# Designing a minibinder against HpaR

The target is HpaR, the homoprotocatechuate degradation operon regulator from Micrococcaceae.

Target sequence: MNATTKVLNPVRITPTRVCNATNTGDLAAELRVAVMKTSRRLRLESSSDTLTAAQYSVLAGLRNKQHTIGELAAGEQITAPSMTRIVKSLLEAEFVTRTISEADARQVLIALTPEGLEAYQQARSQRTAWLALGLEKLDAKDRATLARAAALLQEMSAK

Starting binder: SYYLEVEKYSHEADKYLDEAENNYEGDKKLLEKAEDDYNDLWAARSEYLKADDKEEKKAKDKVKKAFNKFMKSLEKYIENALSQ

Backbone model:
């Protein structure tokens, strides 16, 4: 913190130029790129020898409740044969198990094992940790802006 | 079943596009073309995940073609970046 070493102007970190907020076409293009790059990076940060992106999504769907393969397929908007293939990979990894429904003894439910819950929580934590490190480099104003943007993006996606 | 093959294509595409965007500085128009082909790959993946058993192999072949097209476009971007 010594101002006696002065070469030129103080180095100022100029933020990346953001688009004009009143031009929705420019803003939409910039948001599309930013969202796509961030989403891709989150997948990579949580990728491991342990879980694919599709496996992660299925485990997330099981975090609070057991489901049939049909319910999982509907929730992911894929076919039951496709969901069966994902569930088989999770069974082989011992991240899920088959249980018998208490409501209907002929109905088979898919449930997380302790290992599956741990794998899900670790991958989720890795995604959050990457974001947290990035947020630490921002000032409070920029973090508040991102908090508001996240709320708006979630509202837009719900419709 | 072709599920693991399709997942591998999408994972590799994520990895290579991220590496290219972070480590190379090439022609922006070539990168945009690779991003368009990347988006086509993800659309093909979505179709695969919705395909029934009768259509599964055809849908997987479409994913493979989209992946190869993306890789060619990305390689052009990288080659351009390295030539500068």
């Amino acid at each position: 913190m010594n101002a006696t070493t002065k070469v030129l102007n103080p180095v100022r970190i100029t933020p990346t130029r953001v688009c004009n907020a009143t031009n929705t076409g420019d803003l939409a293009a910039e948001l599309r790129v930013a969202v796509m790059k961030t989403s891709r990076r989150l997948r990579l940060e949580s990728s491991s020898d342990t879980l694919t992106a599709a496996q992660y999504s299925v485990l997330a769907g099981l975090r609070n409740k057991q489901h049939t393969i049909g319910e999982l397929a509907a929730g992911e908007q894929i076919t039951a044969p496709s969901m069966t293939r994902i569930v088989k990979s999770l069974l082989e990894a011992e991240f899920v198990t088959r249980t018998i429904s208490e409501a209907d003894a002929r109905q088979v439910l898919i449930a997380l094992t302790p290992e599956g819950l741990e794998a899900y929580q670790q991958a989720r934590s890795q995604r959050t940790a990457w974001l947290a490190l990035g947020l630490e480099k921002l000032d409070a104003k920029d973090r508040a802006t991102l908090a508001r943007a996240a709320a708006l993006l979630q509202e837009m996606s719900a419709k | 079943s072709y599920y693991l093959e399709v997942e591998k294509y999408s994972h590799e595409a994520d990895k290579y596009l991220d590496e290219a965007e972070n480590n190379y500085e090439g022609d922006k128009k070539l990168l945009e073309k690779a991003e368009d082909d990347y988006n086509d790959l993800w659309a093909a993946r979505s179709e695969y995940l919705k395909a029934d058993d009768k259509e599964e192999k055809k849908a997987k072949d479409k994913v493979k073609k989209a992946f190869n097209k993306f890789m060619k476009s990305l390689e052009k971007y990288i080659e351009n970046a390295l030539s500068q």

Every structure and binding effect described here is computed, and none has been measured.

## Around the target's Thr79, Met36 and Arg40

The first mutant carries A51G, in the loop after the binder's second helix, and predicted binding is about unchanged. Ala51 only grazes the target's Thr79 and Ser82, while Gly51 hydrogen-bonds to Thr79 through its backbone. That bond brings no clear gain, so the starting design remains the running best.

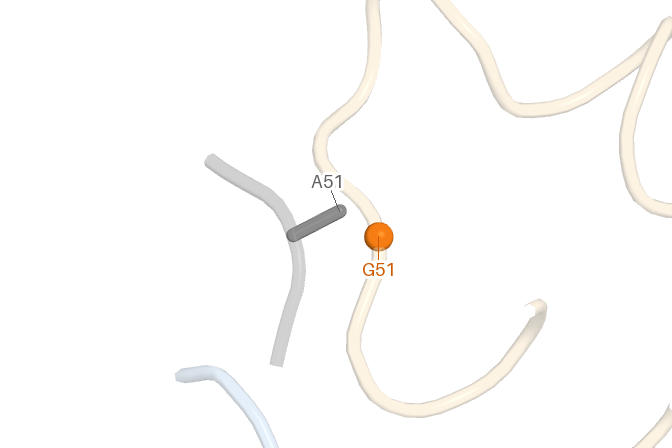
A51G, with no target residue near enough to draw; close-ups show old side chains in gray, new ones in orange and target residues in blue. In every panel, a dashed line is a polar contact in that particular model; only those that persist from model to model count as bonds in the text.

N39Q, in the binder's second helix, has a neutral predicted effect. The longer glutamine rests against the target's Met36, which asparagine hardly reaches, but the added contact seems to count for little. Asn39 stays.

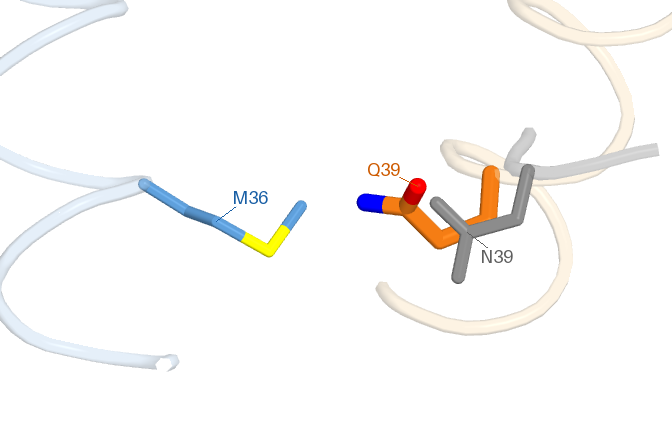
N39Q beside the target's Met36.

With E21K in the first helix, the binder comes out far behind in the prediction. Glu21 forms a salt bridge with the target's Arg40, whereas the lysine mutant cannot be placed reliably on the target. A likely cause is repulsion, since the target's Lys37 and Arg40 already make this patch positive. The mutation is dropped.

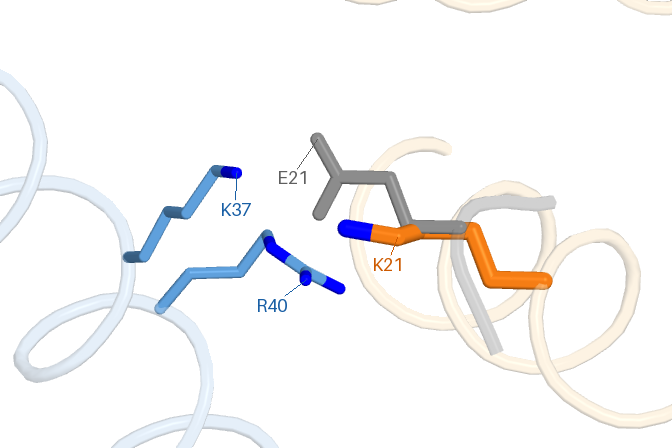
E21K with the target's Lys37 and Arg40.

Combining K15V in the first helix with loop mutation A51S gives a better predicted binder, which becomes the running best. Val15, like the lysine before it, only brushes the target's Leu44. Ser51 makes a backbone hydrogen bond to the target's Thr79, and the binder's Asp18 gains a salt bridge with the target's Arg41. Neither mutation can be credited alone, and Gly51 makes the same backbone bond without benefit.

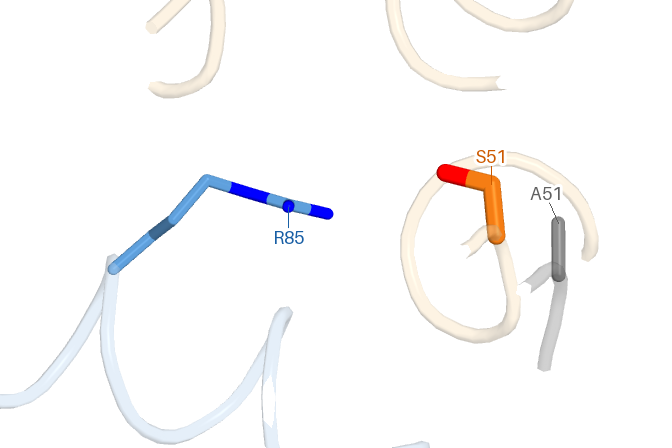
A51S with the target's Arg85.

## The binder's N-terminal end

Next come E7W in the first helix and Y48Q in the second, and the pair is far inferior by the score. Glu7 hydrogen-bonds to the target's Thr52 and the backbone of its Ala54, while Tyr48 only skims the target's Ser82 and Arg85. The mutant has no dependable binding pose. Bulky tryptophan probably cannot replace glutamate's polar contacts, though Y48Q may share the blame. Both are discarded.

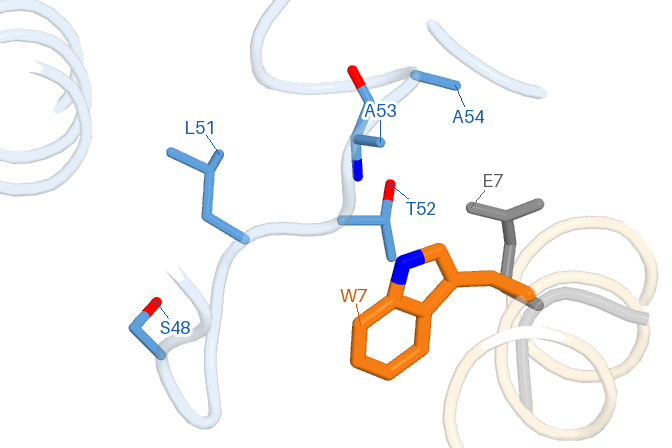
E7W among the target's Ser48, Leu51, Thr52, Ala53 and Ala54.

Y3M, in the binder's N-terminal loop, improves predicted binding and is carried forward. Tyr3 hydrogen-bonds to the target's Thr52 and lies against its Ala54, Ile86 and Ser89. Met3 simply rests on Thr52, but the pose shifts: the backbone of the binder's Tyr2 bonds to the target's Gln55, its Leu4 meets Arg85, and its Glu7 settles against Ala54. The flexible methionine may let this whole segment sit more comfortably.

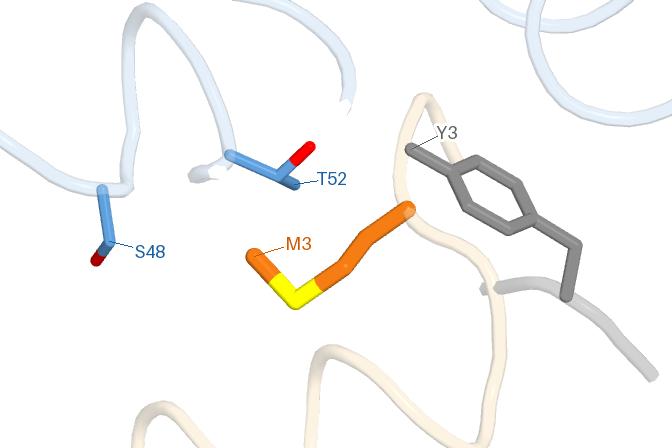
Y3M with the target's Ser48 and Thr52, the old binder overlaid on the new pose.

Shortening the same residue with M3A has a negative predicted effect. Ala3 keeps no stable contact with the target, and the binder also loses the links from Tyr2 to Gln55, Leu4 to Arg85 and Glu7's hydrogen bond to Thr52. Position 3 seems to need enough side chain to support its neighbors, so Met3 stays.

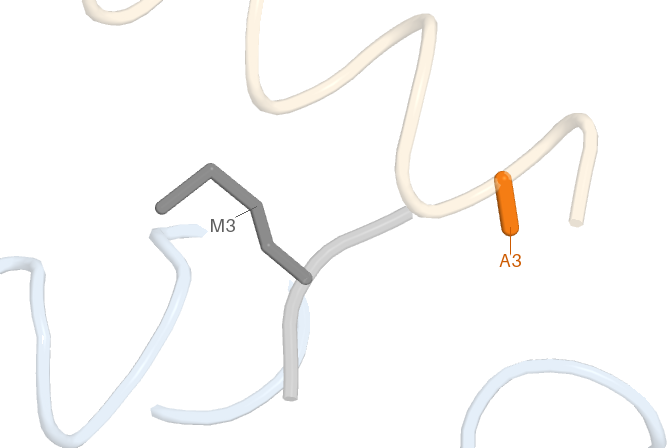
M3A, with the old binder overlaid on the new pose and no target residue near enough to draw.

E7Q, in the first helix, sharply reduces predicted binding. Gln7 gives up the hydrogen bonds to the target's Thr52 and Ala54 backbone and scarcely meets either residue. The pose shifts, moving the binder's Met3 from the target's Thr52 to Ser82 and undoing the Tyr2 and Leu4 contacts. Glutamine is close to glutamate in size, so the charged carboxylate, a strong hydrogen-bond acceptor, is probably what matters. Glu7 is retained.

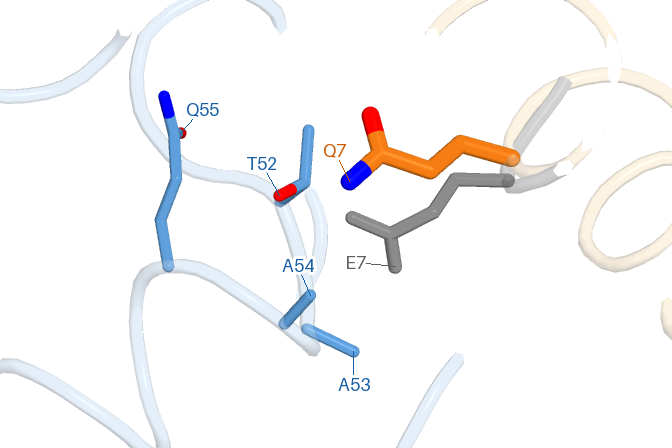
E7Q with the target's Thr52, Ala53, Ala54 and Gln55.

## The helices facing the target's Arg40 and Ile78

The mutant with L17M in the first helix and L49E in the second is a much poorer predicted binder. Met17 lies against the target's Arg40 just as leucine does. Glu49 keeps backbone hydrogen bonds to the target's Thr79 and Ser82, but loses leucine's contact with Ile78 and its bond to the Thr79 backbone. Elsewhere, new contacts with the target's Lys37, Arg40 and Ser82 appear, while the binder's Glu7 loses its bond to Ala54 and its His11 leaves the target's Ser48. A charge in a hydrophobic spot is a plausible cause, although the mutations are not separated. Neither is kept.

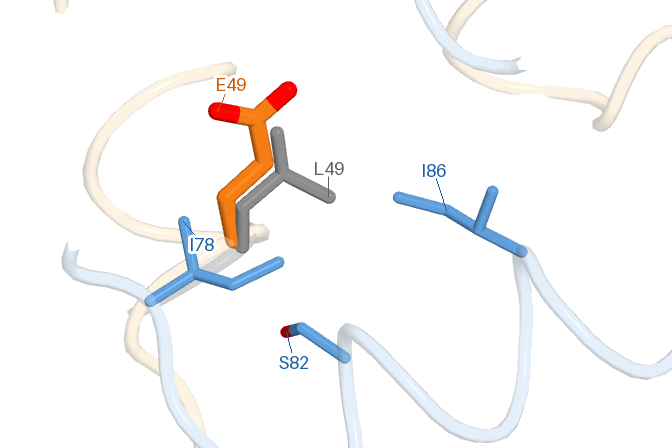
L49E with the target's Ile78, Ser82 and Ile86.

L17W puts the binder behind the running best in the prediction. Tryptophan leans on the target's Arg40 as leucine does, but the binder's His11 loses its hydrogen bond to the target's Ser48. The large ring may nudge the first helix without adding a useful contact, and Leu17 stays.

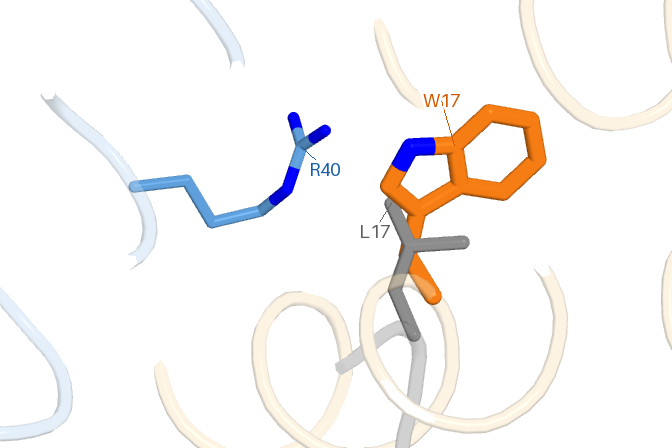
L17W beside the target's Arg40.

For D14E in the first helix together with E35Q in the second, the predicted effect is negative. Glu14 preserves aspartate's contacts with the target's Arg40 and Leu44 and its salt bridge to Arg43, which it now also lies against. Gln35 loses a salt bridge to the target's Lys37 and only grazes Val33. The binder's Asp36 pairs with the target's Arg32, while its His11 no longer rests on Ser48. These mixed changes do not clearly explain the decline, and the pair is set aside.

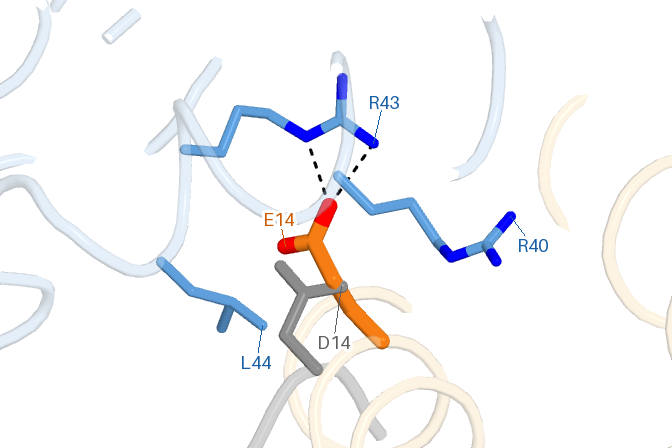
D14E with the target's Arg40, Arg43 and Leu44.

## Charged and polar contacts across the interface

Predicted binding holds about level with E56Y, in the third helix. Tyrosine stays against the target's Arg85 but cannot form glutamate's salt bridge, which suggests that this charge pair is dispensable. With nothing gained, Glu56 remains.

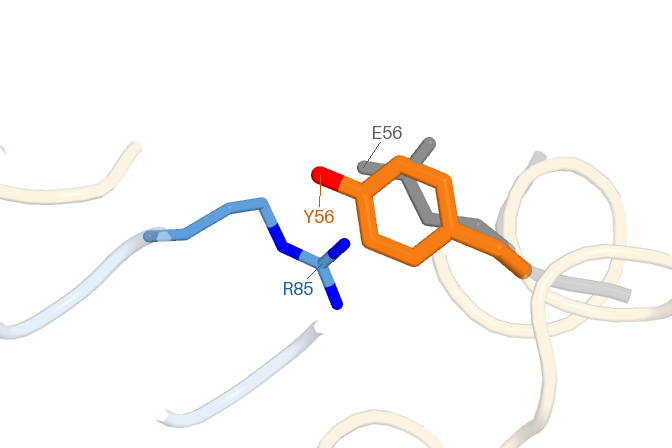
E56Y beside the target's Arg85.

E35Y, in the second helix, comes out about even in the prediction. It trades the salt bridge with the target's Lys37 for contact with Val33 and Met36. The pose shifts, bringing the binder's Glu21 against Lys37 and its Tyr38 against Met36. The new hydrophobic contacts may offset the lost charge pair, and the running best stands.

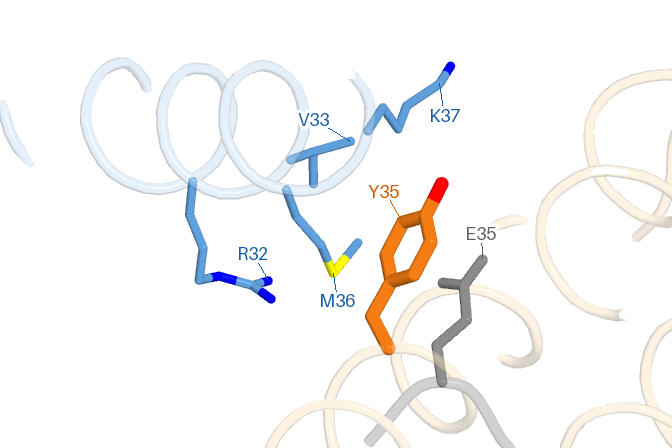
E35Y with the target's Arg32, Val33, Met36 and Lys37.

Pairing H11K in the first helix with Y38E in the second yields a poorer predicted binder. Lys11 still touches the target's Ser48, but now hydrogen-bonds to its backbone. Tyr38 lies on the target's Arg40 and hydrogen-bonds to Arg43; Glu38 replaces this with a salt bridge to Arg40. The binder's Asp36 also pairs with the target's Arg32. New salt bridges may be a poor substitute for the aromatic ring, though either mutation could be responsible. Both are dropped.

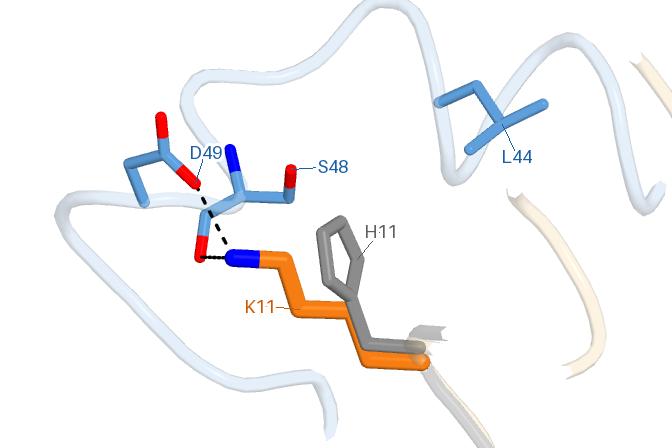
H11K with the target's Leu44, Ser48 and Asp49.

S1D, at the binder's N-terminus, leaves predicted binding much the same. Neither serine nor aspartate holds a lasting contact with the target. The binder's Met3 moves from the target's Thr52 to Arg85 and Ile86, while the Tyr2 and Leu4 contacts lapse, suggesting that this loop has more than one workable arrangement. Ser1 stays.

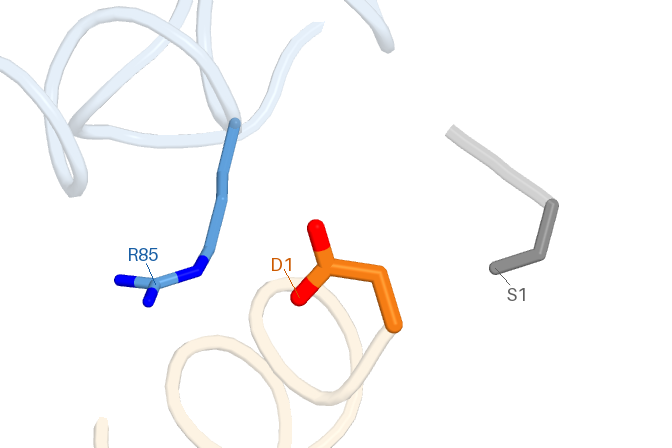
S1D with the target's Arg85, the old binder overlaid on the new pose.

## The target's Ile78 patch and Arg40 helix

L49F, in the second helix, comes out ahead in the prediction and becomes the running best. Phe49 keeps leucine's backbone hydrogen bonds to the target's Thr79 and Ser82 and its contact with Ile78, and its ring also presses against Ser82 and Ile86. The larger side chain appears to fill this mostly hydrophobic patch more completely.

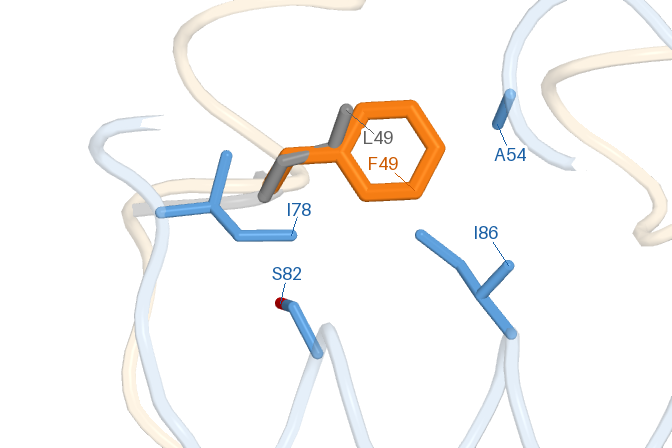
L49F with the target's Ala54, Ile78, Ser82 and Ile86.

With E21G in the first helix, predicted binding is essentially unchanged. Glycine loses the salt bridge to the target's Arg40 and makes no persistent contact. The earlier E21K penalty therefore probably comes from adding a positive charge rather than removing the bridge. Glu21 is retained.

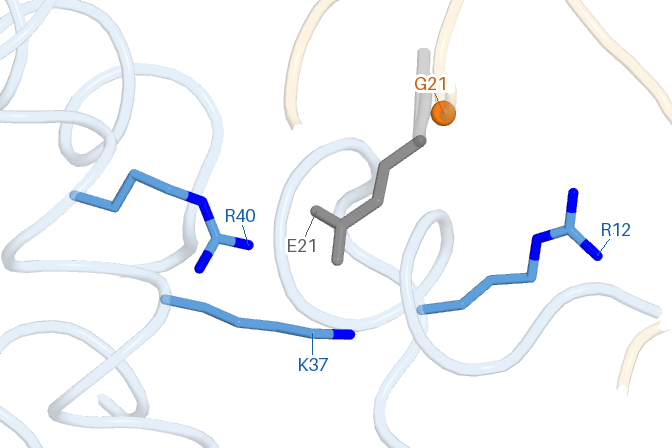
E21G with the target's Arg12, Lys37 and Arg40.

## What HpaR wants from a binder

The best design overall carries Y3M, K15V, A51S and L49F. It is a far better predicted binder than the starting design, and its interface is modelled with confidence.

Final binder: SYMLEVEKYSHEADVYLDEAENNYEGDKKLLEKAEDDYNDLWAARSEYFKSDDKEEKKAKDKVKKAFNKFMKSLEKYIENALSQ

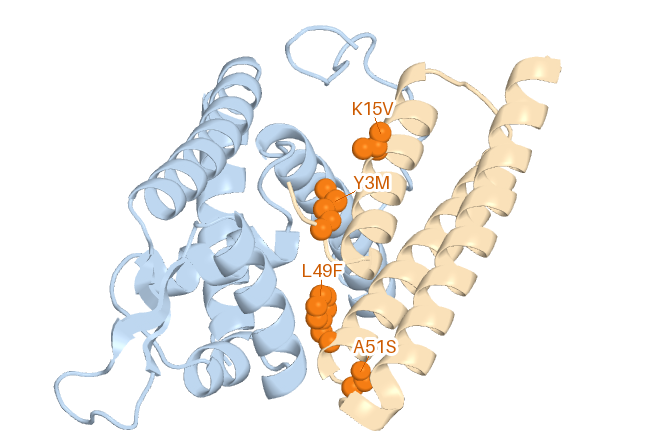
The final complex, with the target in pale blue, the binder in pale orange and side chains that differ from the start as orange spheres.

Near the target's Thr52 and Ala54, the predictions favor glutamate at binder position 7, where even glutamine is very costly. At position 3, they prefer flexible methionine to both tyrosine and alanine.

At the target's Ile78 and Ile86, they favor a large hydrophobic residue at binder position 49, with phenylalanine the best of those tried and its backbone bonded to Thr79 and Ser82. Nearby, the binder's Ser51 bonds to Thr79 and its Asp53 pairs with Arg85.

Along the target helix bearing Arg40, Arg41, Arg43 and Leu44, the favored design mixes acids (Asp14 and Asp18) with hydrophobic and aromatic side chains (Leu17, Tyr38 and Trp42), though most of these are not tested individually. The predictions argue against lysine at binder position 21, tryptophan at 17 and, less certainly, glutamate at 38 or 49. Binder positions 1, 21, 35, 39 and 56 each tolerate a substitution, even where it costs a salt bridge, so the predictions favor hydrogen bonding at position 7 and hydrophobic fit at position 49 over simply collecting charge pairs.